The starting design is a 124-residue nanobody (VHH) with no reliably predicted way of sitting on its target, an AlpA family phage regulatory protein from Colwelliaceae. All structures and binding effects described here are computed, not measured.

Target sequence: MNTYQVKQQPRILRRPEVLELTGWSKSTLYNRIEAQHFIKPISLGLRSIGFVSSEVNAVLNAMIQEKSPEQIKQLVQELINQRTKAA

Starting design: ELQLVESGGGLVQAGGSLTVSCAASGRTSVIYFMGWSRQAPGKERELVAGINSLGGTYYADSVKGRFTISRDNAKNTLYLQMNSLKPEDTAMYYCAAEPLDDGPDSDADGHDYWGQGTQVTVSG

Structure prediction before any mutation:
Amino acid sequence: MNTYQVKQQPRILRRPEVLELTGWSKSTLYNRIEAQHFIKPISLGLRSIGFVSSEVNAVLNAMIQEKSPEQIKQLVQELINQRTKAA
Amino acid sequence: ELQLVESGGGLVQAGGSLTVSCAASGRTSVIYFMGWSRQAPGKERELVAGINSLGGTYYADSVKGRFTISRDNAKNTLYLQMNSLKPEDTAMYYCAAEPLDDGPDSDADGHDYWGQGTQVTVSG
């Protein structure tokens, strides 16, 4: 940390953690993912999924800033697009 | 809600082949893992094949090399091609889907959605 910060290590959140952070029901989470108002998870294995914490935080910050549903959808689409462009 | 409808079951001679299919409708975008489970009389339900949204597959040892699972995402349809069928493969075959659900026992047996099943009977 002497000349730059390396605090943004990738972290995977499991669904219970996401539900706790948002206060949402499972149904609400699914509906928001379906509508692209929340980020979809990534695969961790054959039957295992998780959420990238930086992406969750980006959407939560947009909600805190009272971004419109359309602005959040655009953010979600950009986050997903960046997954394939890689670093 | 997500709905799963199986078809293609029937009677087949030992050594024969059969394809069963499962049409998914409704909330399909949240489905991560889909699979085929079977249950013979007096036995516990067994996952025989599964496929995730990225194409990763699982096969039970009893069917490996004989069964092939595939998924047509455009049609939201899951297929199980069963070759070299044996009398021991006789069972009710159920389509199952595992959405993003954390249930109390979030393990391999935690499918939330099930079809009504289609009977496969192998004679001979």
């Amino acid at each position: 940390m002497n000349t730059y910060q390396v605090k943004q290590q990738p972290r995977i959140l499991r669904r219970p953690e996401v539900l706790e952070l948002t206060g949402w029901s499972k149904s609400t989470l699914y509906n928001r993912i379906e509508a692209q108002h929340f980020i979809k998870p990534i695969s961790l294995g054959l039957r295992s999924i998780g959420f990238v914490s930086s992406e969750v935080n980006a959407v939560l910050n947009a909600m805190i800033q009272e971004k419109s549903p359309e602005q959040i959808k655009q953010l979600v689409q950009e986050l997903i697009n960046q997954r394939t462009k890689a670093a | 809600e997500l709905q799963l409808v199986e078809s293609g079951g029937g009677l087949v001679q030992a050594g024969g082949s059969l394809t069963v299919s499962c049409a998914a409708s409704g909330r399909t975008s949240v489905i991560y893992f889909m699979g085929w489970s079977r249950q013979a009389p007096g036995k516990e339900r067994e996952l025989v094949a599964g496929i995730n949204s990225l194409g990763g597959t699982y096969y039970a040892d009893s069917v490996k090399g004989r069964f092939t699972i595939s998924r047509d995402n455009a049609k939201n349809t899951l297929y199980l091609q069963m070759n070299s069928l044996k009398p021991e493969d006789t069972a009710m075959y159920y389509c199952a889907a595992e959405p993003l659900d954390d249930g109390p026992d979030s393990d391999a047996d935690g499918h939330d959605y099930w079809g009504q099943g289609t009977q496969v009977t192998v004679s001979g």

Residues are numbered sequentially along each chain, not by an antibody scheme. Each step makes one or more replacements in the working design, the best variant up to that point, and is compared with it.

From what the model says, the first step, N52P in CDR2, likely diminishes binding. Proline removes a hydrogen-bonding amide and restricts the backbone, but neither version has a dependable placement on the target, so the cause stays open.

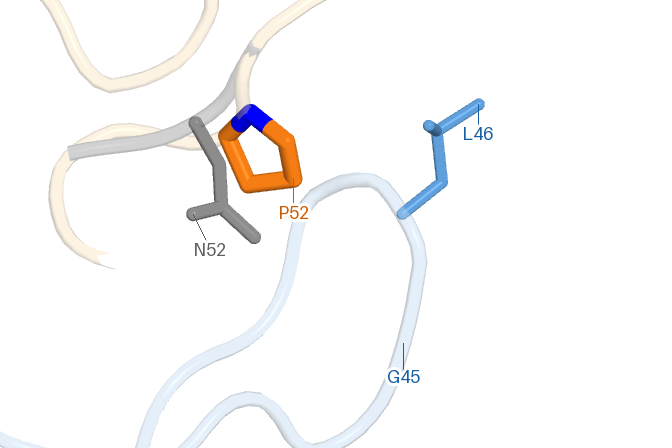
N52P beside target G45 and L46, with the old binder overlaid on the new pose, the old side chain gray, the new one orange and target residues blue. These views use one predicted model apiece and draw its polar contacts as dashes; the discussion ignores those that don't recur across predictions.

For the S29L variant, the predicted affinity holds about steady. This CDR1 position trades a small hydroxyl side chain for a larger hydrophobic one, and the binder's placement remains uncertain. Serine stays.

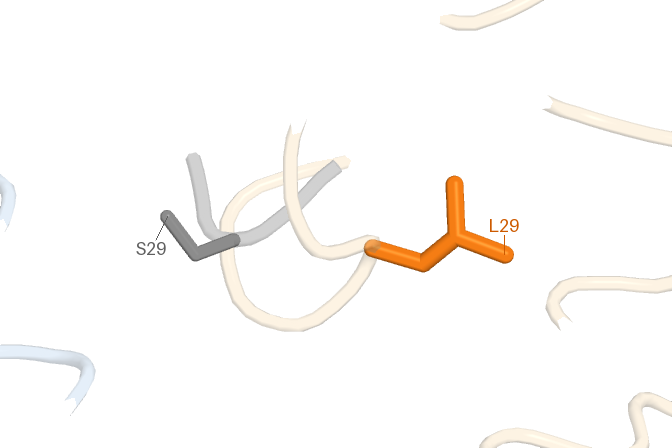
S29L, with the old binder overlaid on the new pose and no target residue near enough to draw.

Carrying G103W, the binder is expected to attach less firmly. A bulky indole in place of glycine could crowd CDR3 or limit how it bends, though there are no trustworthy contacts to confirm either idea.

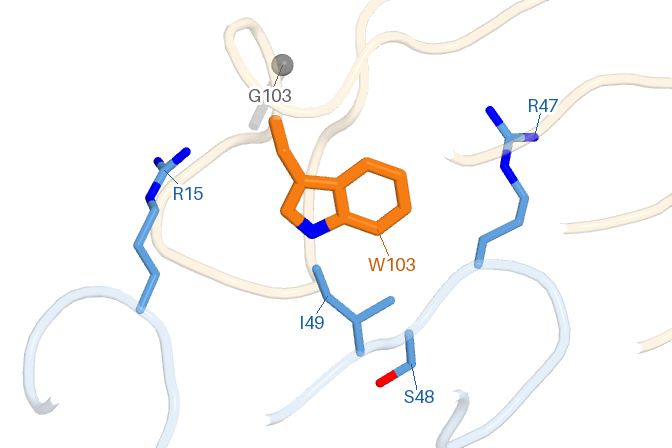
G103W near target R15, R47, S48 and I49, with the old binder overlaid on the new pose.

The next step examines P99A, also in CDR3, and modelled binding is diminished by it. Alanine frees a backbone that the proline ring constrains. The loop may benefit from that stiffness, but both poses are too uncertain to tell.

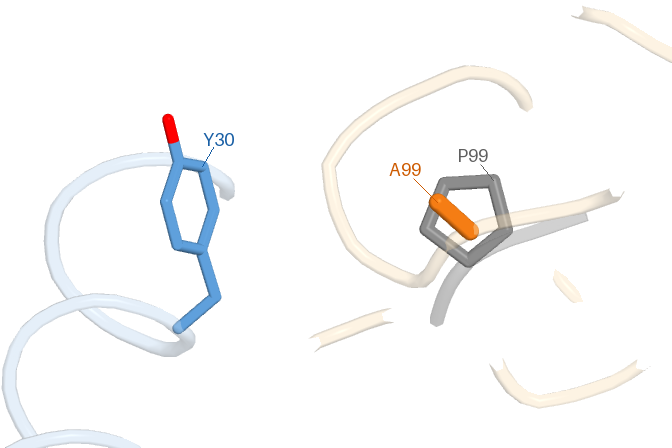
P99A beside target Y30.

L100D/D109V is predicted to weaken binding. The pair adds a negative charge at one CDR3 position and swaps another for a hydrophobic side chain. With no settled pose and both changes made together, neither can be singled out.

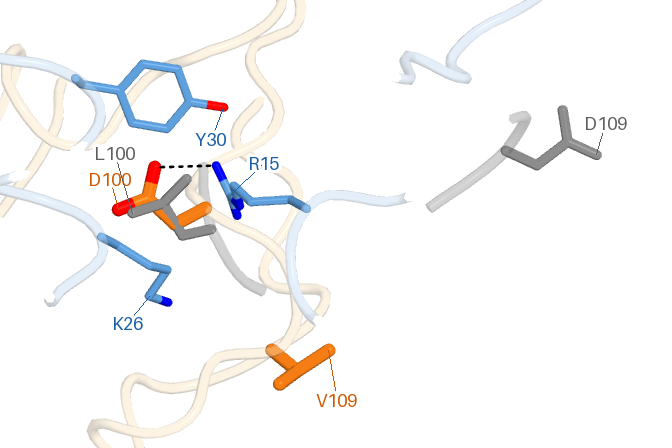
L100D/D109V with target R15, K26 and Y30, the old binder overlaid on the new pose.

According to the model, R27D in CDR1 likely reduces binding. A long, positive side chain becomes a short, negative one, but no target partner can be assigned to either with confidence.

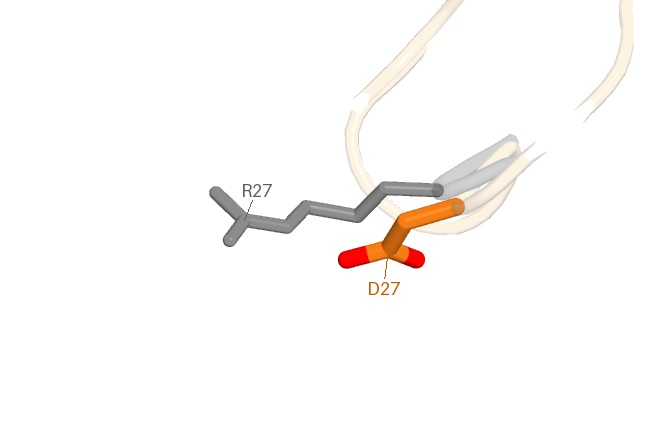
R27D, with the old binder overlaid on the new pose and no target residue within drawing range.

For the R27M variant, the computed affinity also declines, again without a clear pose. Methionine is long and uncharged, so the added negative charge of R27D cannot explain both results. Together they suggest that arginine itself is useful here.

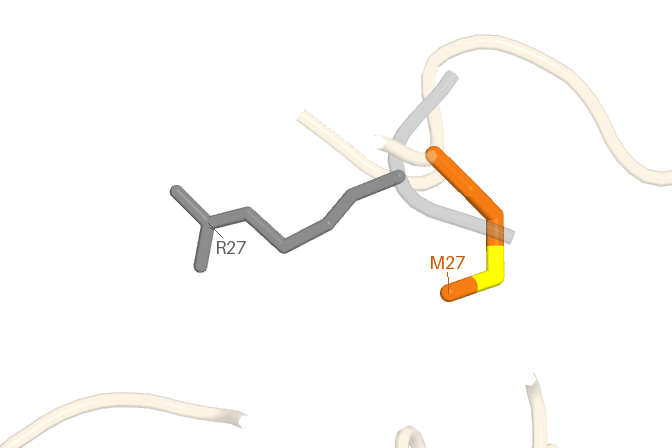
R27M, with the old binder overlaid on the new pose and no target residue close enough to show.

With G110P in CDR3, the binder is expected to hold the target less firmly. The most flexible residue gives way to the most constrained, which may exclude a useful loop shape. No dependable contacts are available to test this.

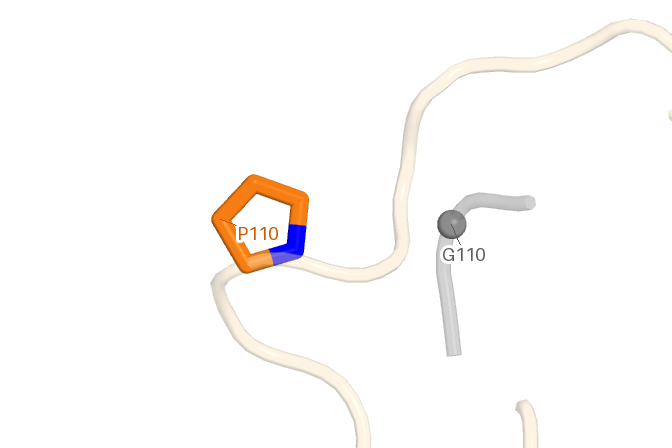
G110P, with the old binder overlaid on the new pose and no target residue drawn.

Here L100F is examined, and predicted binding is essentially unaffected. A second hydrophobic side chain thus appears acceptable at this CDR3 position, although the pose is still unresolved. The starting sequence remains the working design.

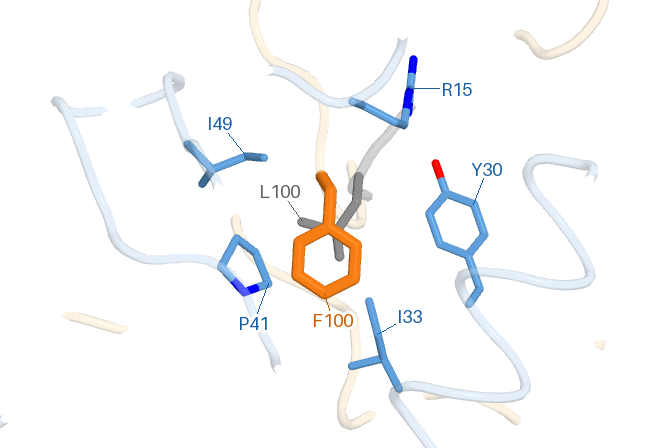
L100F among target R15, Y30, I33, P41 and I49.

H111F in CDR3 strengthens modelled binding and is carried forward. The binder now takes a definite position on the target, yet its F111 makes no consistent contact there. The contacts therefore do not explain the gain directly. One possibility is that a nonpolar ring supports the fold of CDR3 better than the polar imidazole does.

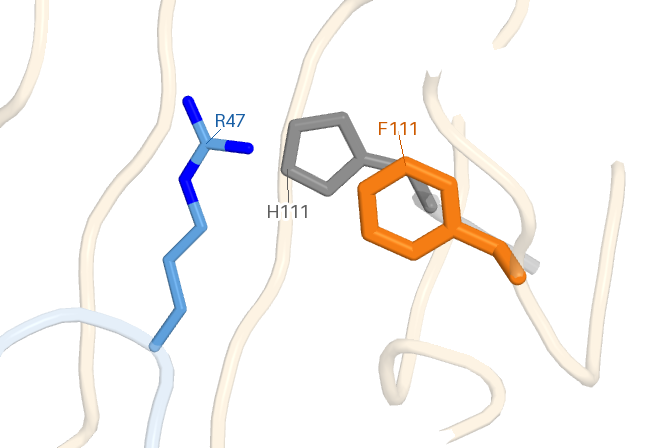
H111F with target R47.

The model indicates that S29K likely diminishes binding. In the working design, binder S29 hydrogen-bonds to E34 on a target helix, whereas with lysine the pose becomes uncertain again. Opposite charge alone is apparently not enough, and lysine may fit this spot poorly. Leucine is tolerated in the earlier step, but in a design without a settled interface. Serine is retained.

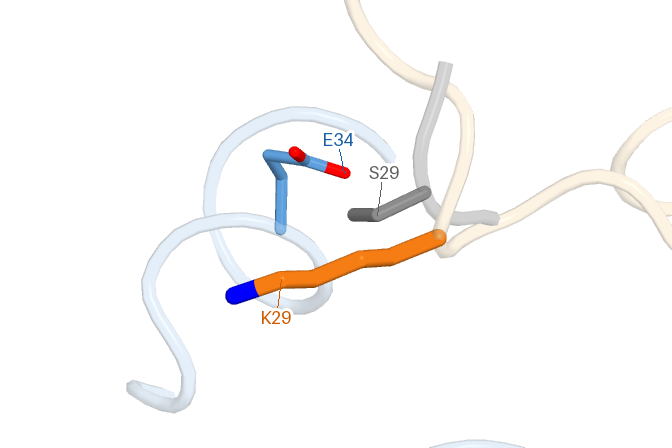
S29K beside target E34.

For the D101G variant, the predicted affinity improves greatly. Binder D101 in CDR3 rests against target P16, while glycine only grazes target R47, S48 and I49. The new hydrogen bonds arise elsewhere: the backbone of binder R27 bonds to target Y30, binder Y32 to the backbone of target L46, and the backbone of binder D102 to that of target R47. Removing the aspartate plausibly gives CDR3 the room or flexibility to seat closely, bringing CDR1 along. D101G joins the working design.

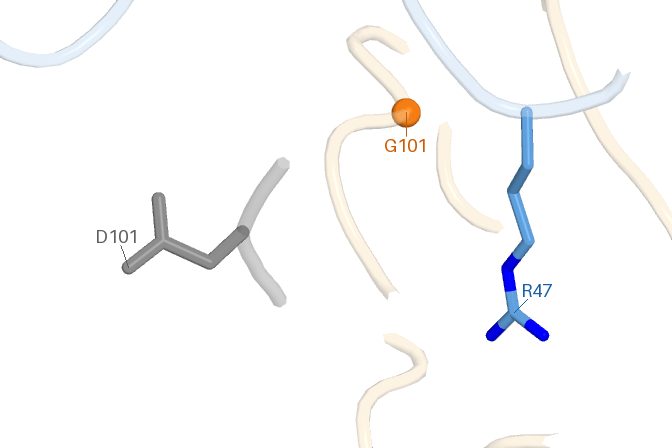
D101G near target R47, with the old binder overlaid on the new pose.

Carrying P99D, the binder is predicted to attach less firmly. Both residues lie against target Y30, but with aspartate the backbone hydrogen bond from binder R27 to that tyrosine disappears, and binder L100 shifts from target L29 to I49. Since alanine also fares worse, the proline ring probably helps by holding the loop in shape. P99 stays.

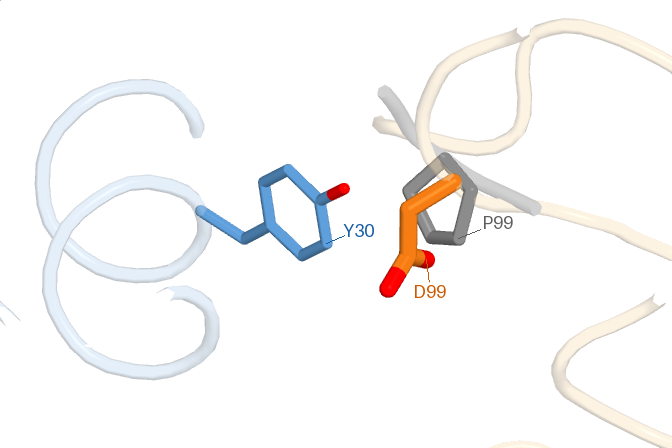
P99D beside target Y30.

The next step examines P104S/S106D in CDR3, and computed binding is enhanced. The contacts are unchanged and leave this unexplained: position 104 keeps its backbone hydrogen bond to target R47, and position 106 only brushes the same arginine. A freer backbone or an extra negative charge near the arginine could help, but the two replacements are not tested apart. Both are carried forward.

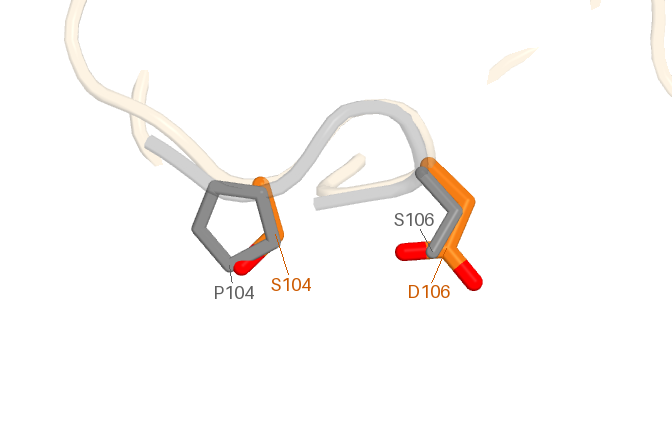
P104S/S106D, with no target residue near enough to draw.

V30Y in CDR1 strengthens predicted binding. The valine contacts target I33 and makes a backbone hydrogen bond to target E34. Tyrosine keeps both interactions and also reaches K40 and P41 in a target loop. Its broad ring suits the nonpolar surfaces of a proline and a lysine stalk, which seems to outweigh the lost contact between binder L100 and target I33. The working design takes up V30Y.

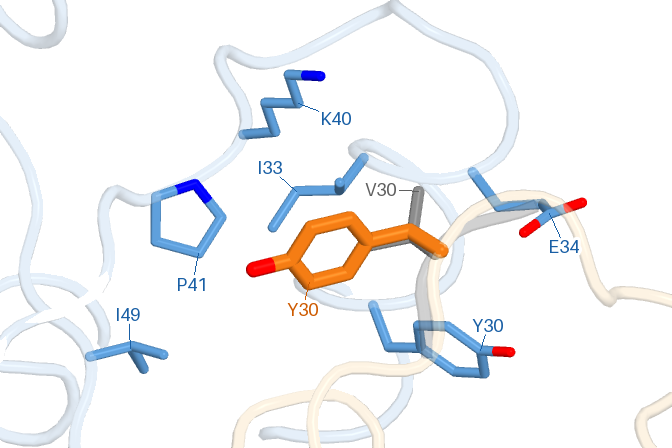
Binder V30Y among target Y30, I33, E34, K40, P41 and I49.

From what the model says, F33Q/F111Q likely diminishes binding severely. In the working design, F33 of CDR1 lies against target L46 and R47, and F111 by now also touches that arginine. With two flexible, polar glutamines in place of the rings, the binder no longer has a credible pose. Loss of aromatic packing is a reasonable explanation, though this step cannot divide the cost between the positions.

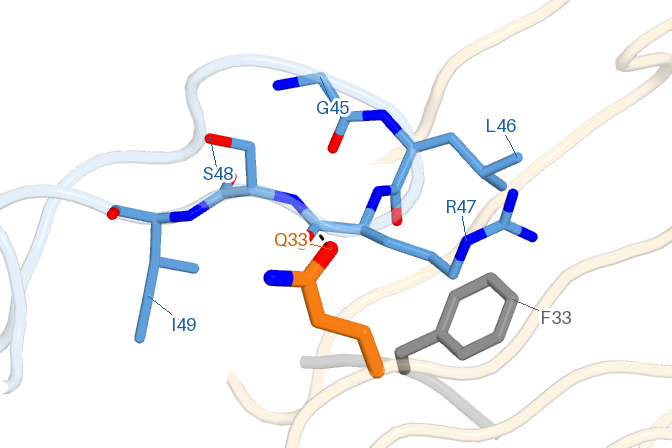
F33Q with target G45, L46, R47, S48 and I49.

For the F33Y variant, the modelled affinity stays about level. Tyrosine preserves the ring and its contacts with target L46 and R47. The added hydroxyl brings no evident benefit, and binder D105 loses its backbone hydrogen bond to target R47 at no clear cost. Phenylalanine is kept.

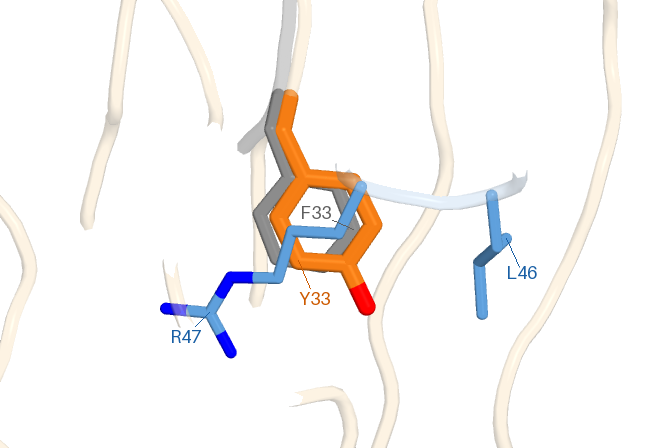
F33Y beside target L46 and R47.

Carrying F33G, the binder is expected to attach far less firmly. Glycine has no lasting contact with the target, binder Y32 loses its packing against target L46, and binder D102 loses its hydrogen bond to the backbone of target I49. New contacts, from binder R27 to target N31 and from binder Y58 to target L46 and R47, do not compensate. Taken with the tyrosine and glutamine variants, this suggests that a ring at position 33 both covers the target loop and keeps neighboring contacts in place.

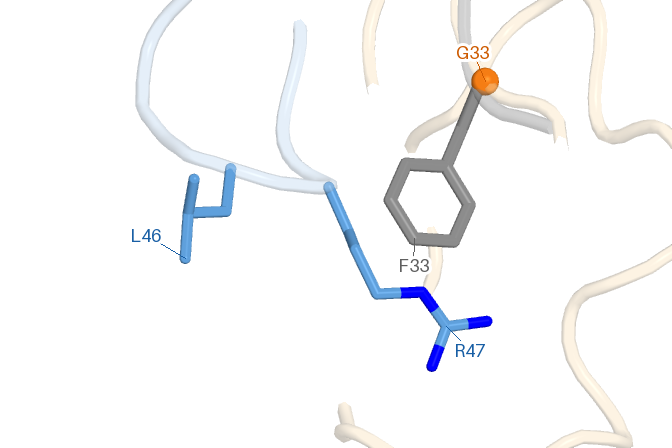
F33G beside target L46 and R47.

The best design of the series is V30Y/D101G/P104S/S106D/H111F. It is predicted to bind far better than the starting design, and its interface is modelled with confidence.

Final design: ELQLVESGGGLVQAGGSLTVSCAASGRTSYIYFMGWSRQAPGKERELVAGINSLGGTYYADSVKGRFTISRDNAKNTLYLQMNSLKPEDTAMYYCAAEPLGDGSDDDADGFDYWGQGTQVTVSG

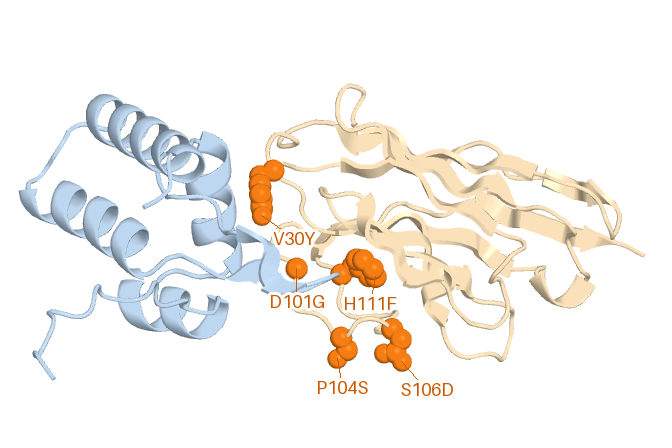
The whole final complex, with the target pale blue, the binder pale orange and the side chains that differ from the start as orange spheres.

The predictions favor a binder that surrounds the target's L46 and R47 loop with aromatic rings, acidic side chains and backbone hydrogen bonds. Binder Y32 and F33 cover both residues, with Y32 also bonding to target S43 and the G45 backbone, while binder N52 bonds to the L46 backbone. Position 33 accepts phenylalanine or tyrosine. Target R47 lies against binder F111, forms a salt bridge with E98, and bonds to the backbone of D102, S104, D105 and D107. Glycine is strongly preferred to aspartate at binder position 101, and S104 with D106 is favored as a pair. Further salt bridges join binder D102 to target R14 and binder D112 to target K26.

On the target's helical surface, the predictions favor nonpolar packing edged by hydrogen bonds. Binder P99, L100 and Y113 gather around target Y30, and position 100 also tolerates phenylalanine in the starting design. Binder R27 bonds to target Y30 and N31, the small, polar S29 bonds to target E34, and tyrosine at binder position 30 spans target I33, K40 and P41.

The predictions disfavor removing the ring at binder position 33, replacing R27 or P99, and introducing lysine at 29, tryptophan at 103, proline at 52 or 110, or the pair L100D/D109V. Several of these cautions come from designs with uncertain poses, so their structural basis is less secure than the preference for an aromatic ring against target L46 and R47.